ComK is a competence protein from Staphylococcus, and the sequence used here may represent one domain of it.

Target sequence: MIPHNSYHLLYIQTLQHSEHKTKCCFSTYDMVLPFPIKKVLIYYFEQHNQSYLQRLKLAKRLLAINKLVPLYISDQVVLFPIKHQRAPLQTYINALTIIGLTSTTNGVIITFENNIQLHVDEPYSLIYKKWQESTLLYHLVQKTMQIY

The starting design was a 65-residue minibinder: MLDKDIQFFLKYYPPISPGVLKEALKLASEFQTSKDKQKAMRKLNRYLKENGIGIRITLVKEDEQ

The site on ComK comprised a strand bearing Tyr29 to Leu33, a loop containing Phe35, and a helix presenting Val40, Tyr43, Tyr44, Glu46 and Gln47. The binder laid its first helix across this surface and paired its own short strand with the target's. All structures and changes in binding described here came from computation, not measurement.

### Mutant 1

With D5E, Y13Q and L25I, the design came out ahead of the start in the prediction and became the running best. The longer Glu5 kept the hydrogen bond to target Tyr44 and also reached target Met31, while binder Tyr12 gained a hydrogen bond to target Glu46. Gln13 largely withdrew from target Pro34 and Phe35, and position 25 lay outside the interface. No single edit could be credited.

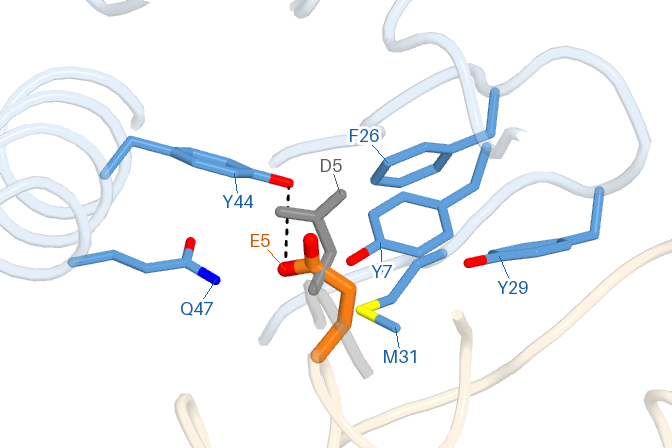
D5E beside target Phe26, Met31 and Tyr44, with the old side chain gray, the new one orange and target residues blue. Only one of the repeated predictions is pictured each time, with dashes for its possible hydrogen bonds; only those that persist from model to model count as bonds in the text.

### Mutant 2

M1V, E5Q and L59F left predicted affinity about level and were not kept. Val1 still met target Tyr7, but Gln5 lost target Met31 and Tyr44. Phe59 gained a backbone hydrogen bond with target Asp30, so gains and losses may have cancelled.

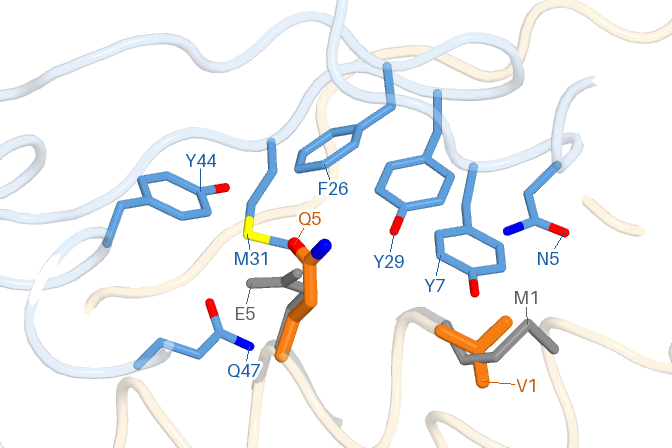
E5Q and M1V with target Tyr7, Phe26 and Tyr44.

### Mutant 3

I6L and K61R were predicted to improve binding, and both were carried forward. The contacts did not explain why: position 6 only grazed target Met31, and position 61 had no lasting partner, before or after.

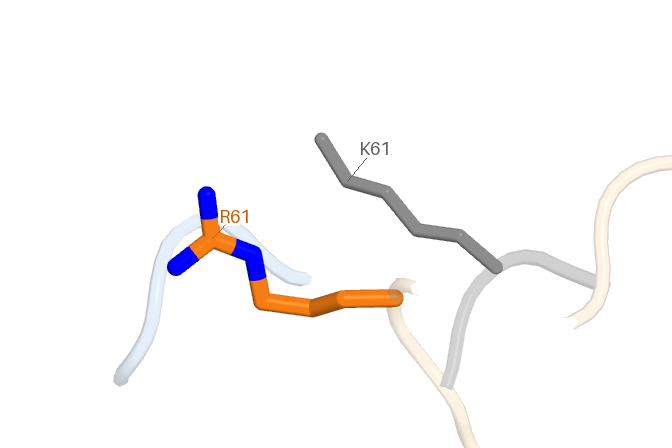
K61R, with the old binder laid onto the new pose and no target residue near enough to draw.

### Mutant 4

Predicted affinity was much lower with E5D and I55T, which were discarded. The shorter Asp5 hydrogen-bonded to target Tyr44 and Gln47 but no longer reached Tyr7 or Met31. Thr55 stayed against target Met31 and Leu33, where placing a hydroxyl on a hydrophobic surface may have been costly.

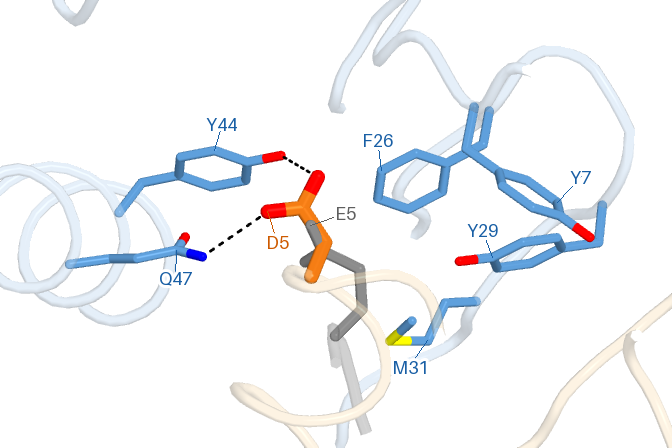
E5D with target Tyr7, Met31, Tyr44 and Gln47.

### Mutant 5

Q13L and V60P were computed to be favorable and joined the running best. Leu13 restored a nonpolar contact with target Phe35. Pro60 kept valine's contacts with target Thr28, Tyr29 and Ile116, perhaps while stiffening the loop, and binder Arg56 settled against target Val32.

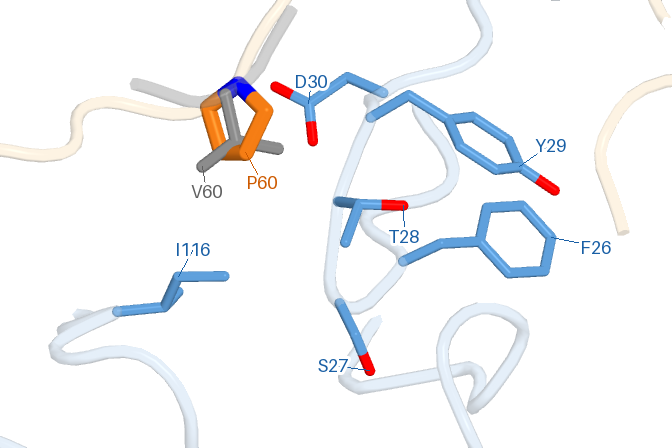
V60P with target Thr28, Tyr29 and Ile116.

### Mutant 6

M1E with F31R came out behind in the prediction and was dropped. Glu1 added hydrogen bonds to target Ser6 and Tyr7, while Arg31 exchanged aromatic contact with target Tyr29 for a bond to the backbone of target Thr28. Polar bonds compete with water and may not have repaid the lost ring.

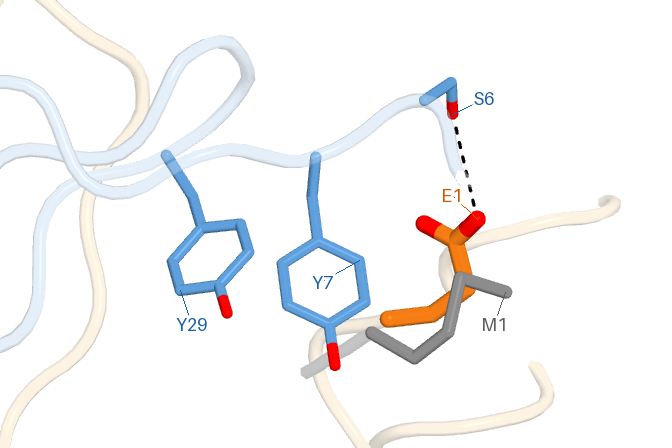
M1E with target Ser6, Tyr7 and Tyr29.

### Mutant 7

F9S and L59R were predicted to impair binding severely and were rejected. Binder Phe9 had filled a hydrophobic patch formed by target Met31, Leu33, Phe35, Val40, Tyr43 and Tyr44, which the small, polar serine scarcely reached. That loss probably outweighed the new salt bridge from Arg59 to target Asp30.

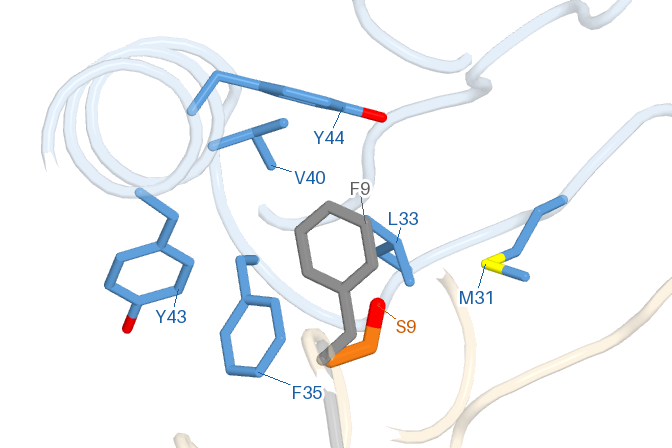
F9S with target Met31, Leu33, Phe35, Val40, Tyr43 and Tyr44.

### Mutant 8

L13S and Q32E made no appreciable difference to the prediction, so the running best stood. Ser13 gave up most of the contact with target Phe35, suggesting that it was dispensable, and binder position 32 remained at the fringe of target Tyr29.

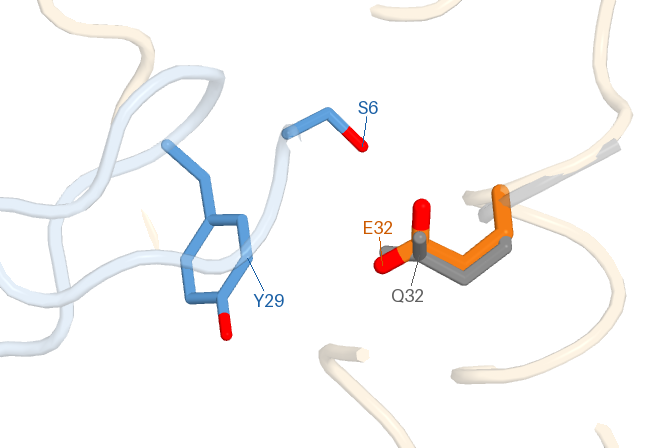
Q32E with target Ser6 and Tyr29.

### Mutant 9

Y12T and E64R were computed to be unfavorable and were set aside. Thr12 retained target Tyr43 but lost Phe35 and the hydrogen bond to Glu46. Arg64 bonded to target Tyr11, yet brought its positive charge near target Lys23. Either edit could have been responsible.

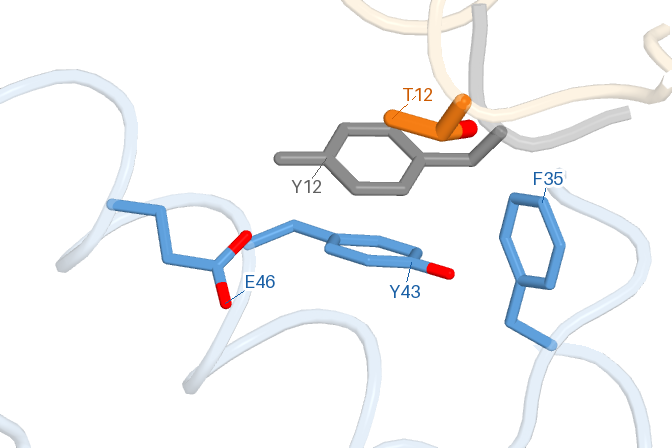
Y12T with target Phe35, Tyr43 and Glu46.

### Mutant 10

L2Y, Q32F and P60W fell far behind in the prediction and were not retained. Tyr2 lost its hold on target Tyr29, which Phe32 now met, and Trp60 made extensive contacts around target Thr28. However, the binder shifted, separating its Phe8 from target Tyr43 and its Phe9 from target Leu33. The added bulk seems to have unseated the first helix.

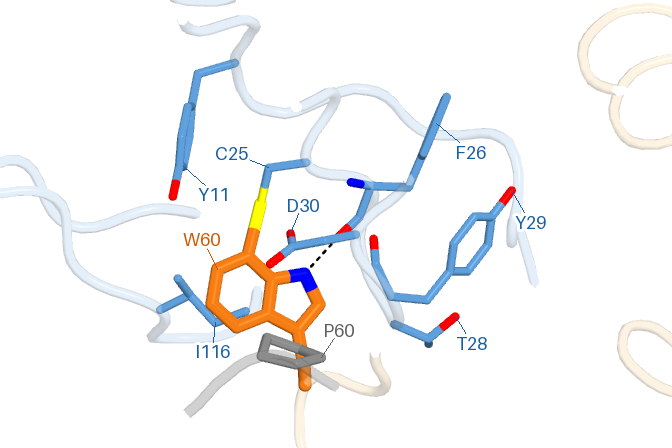
P60W with target Cys25, Thr28, Tyr29 and Ile116.

### Mutant 11

F8L and F9I lowered predicted affinity sharply, leaving the running best unchanged. Leu8 only brushed target Tyr43 and Gln47, and Ile9 kept just target Leu33 and Tyr43. Hydrophobicity alone apparently could not replace the reach and flat faces of the rings.

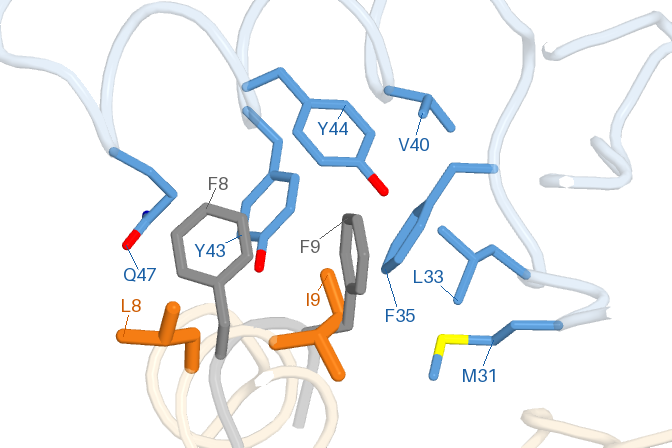
F9I and F8L with target Leu33, Tyr43 and Gln47.

### Mutant 12

F8I, Y12S and R56Y were predicted to impair binding and were dropped. Ile8 still lay against target Tyr43 and Gln47, and Tyr56 preserved the backbone pairing with target Val32. The clearest loss was at Ser12, which, like threonine, fell short of target Phe35 and Glu46.

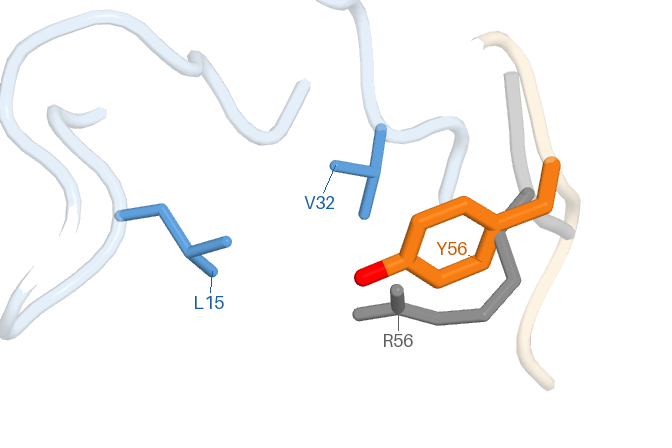
R56Y with target Leu15 and Val32.

### Mutant 13

The pair Y12L and I57L was computed to be strongly unfavorable and was discarded. Leu12 kept target Phe35 and Tyr43 but had no hydroxyl for Glu46. Leu57 still met target Met31, although its different branching may have disturbed its neighbors, since binder Phe31 lost target Tyr29 and binder Arg56 no longer rested against target Val32.

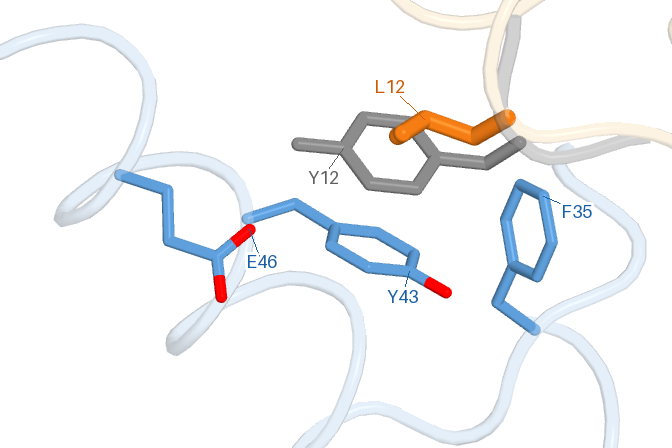
Y12L with target Phe35, Tyr43 and Glu46.

### Mutant 14

With F8D and I57T, predicted affinity was far lower, and neither was kept. The binder could not be placed reliably, so its new contacts were unknown. Polar side chains plausibly suited neither the surface of target Tyr43, previously covered by Phe8, nor target Met31, previously covered by Ile57.

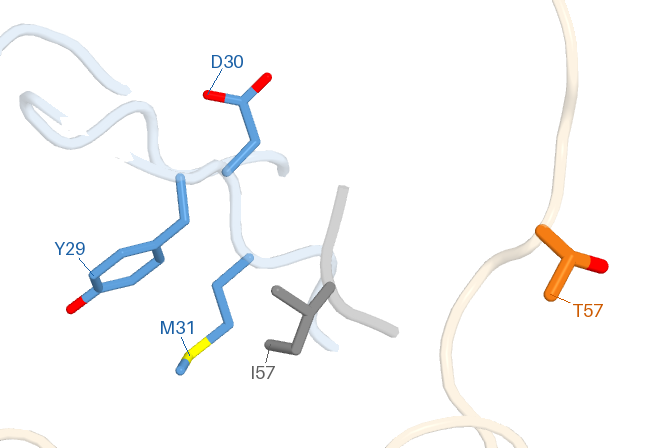
I57T, with the mutant laid onto the earlier design's pose, beside target Tyr29, Asp30 and Met31.

### Mutant 15

F8Y and F9D came out far behind in the prediction and were rejected. Again no trustworthy arrangement emerged. Asp9 would have put a charge into the hydrophobic patch around target Met31 and Leu33, a likely penalty, though Tyr8 may also have contributed.

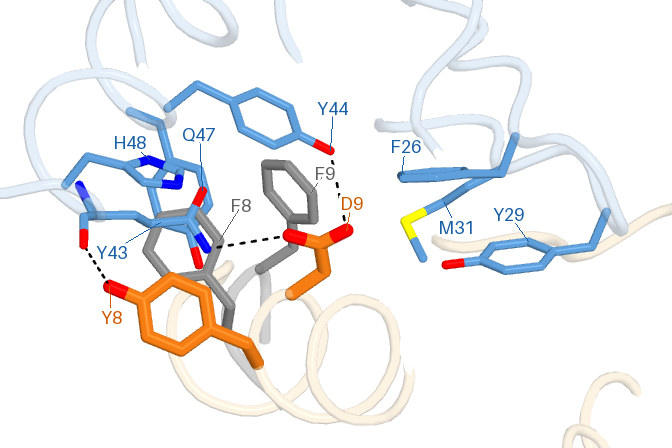
F9D and F8Y with target Met31, Tyr43, Tyr44 and Gln47.

### Mutant 16

F9Y and I55L were predicted to impair binding greatly and were not adopted. Tyr9 lost target Phe35, Val40 and Tyr44, whereas Leu55 kept target Met31 and Leu33. The patch may not have accommodated even an added hydroxyl, although the altered shape at position 55 could also have mattered.

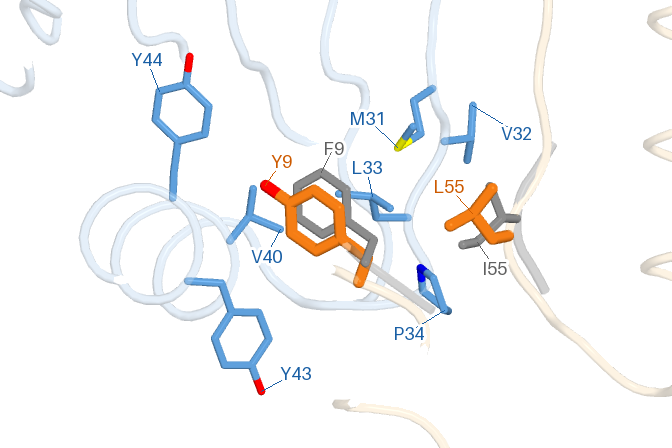
F9Y and I55L with target Met31, Leu33, Val40 and Tyr44.

### Mutant 17

Predicted affinity was higher with R56K and L59R, which entered the running best. Lys56 kept the backbone bond to target Val32, and Arg59 formed a salt bridge with target Asp30 despite nearby target Lys23. Binder Pro60 released its contacts as Arg61 bonded to the backbone of target Phe26, Ser27 and Thr28. The same rearrangement had accompanied L59R in mutant 7, which points to F9S as the liability there.

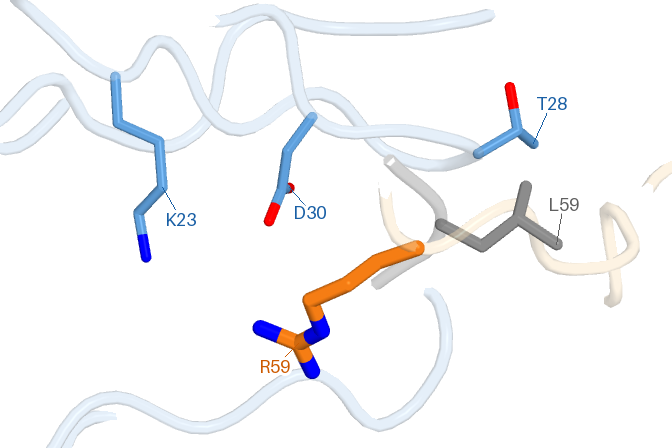
L59R with target Lys23, Thr28 and Asp30.

### Mutant 18

L2I and F8Y were computed to be highly unfavorable and were left out. Ile2 lost target Tyr29, and Tyr8 kept target Tyr43 but not Tyr44 or Gln47. Both edits were chemically conservative, suggesting a need for precise shape at one or both positions.

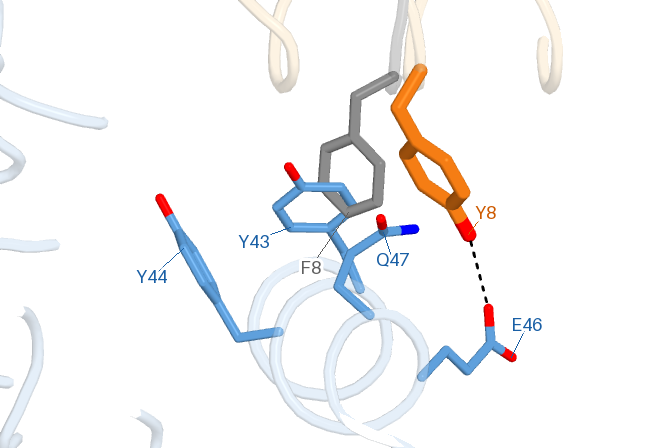
F8Y with target Tyr43, Tyr44 and Gln47.

### The resulting design

Mutant 17 was the best overall, with predicted affinity far above that of the start. It carried D5E, I6L, Y13L, L25I, R56K, L59R, V60P and K61R.

Final sequence: MLDKELQFFLKYLPPISPGVLKEAIKLASEFQTSKDKQKAMRKLNRYLKENGIGIKITRPREDEQ

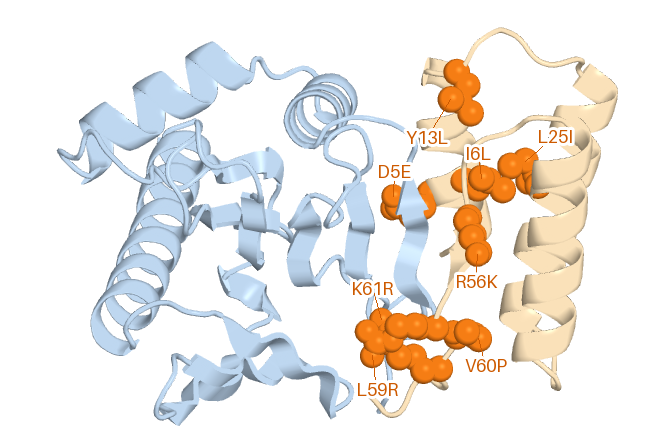
The final complex, with the target pale blue, the binder pale orange and side chains that differ from the start as orange spheres.

The predictions favored a first helix with Phe9 in the target's hydrophobic patch, Phe8 against target Tyr43 and Gln47, and Tyr12 offering both a ring and a hydrogen bond to target Glu46. Glu5 reached target Tyr44, while nonpolar Leu2 and Phe31 covered target Tyr29. Along the strand, they favored backbone pairing with target Asp30 and Val32, isoleucines at binder positions 55 and 57 over target Met31, and arginines at 59 and 61 near target Asp30. Binder position 13 appeared tolerant.

Although the edits were never tested singly, the predictions argued against polar or smaller side chains at binder positions 8 and 9, replacement of Tyr12 or either isoleucine, and added bulk that shifts the binder. New contacts at the edges did not make up for a disturbed aromatic center.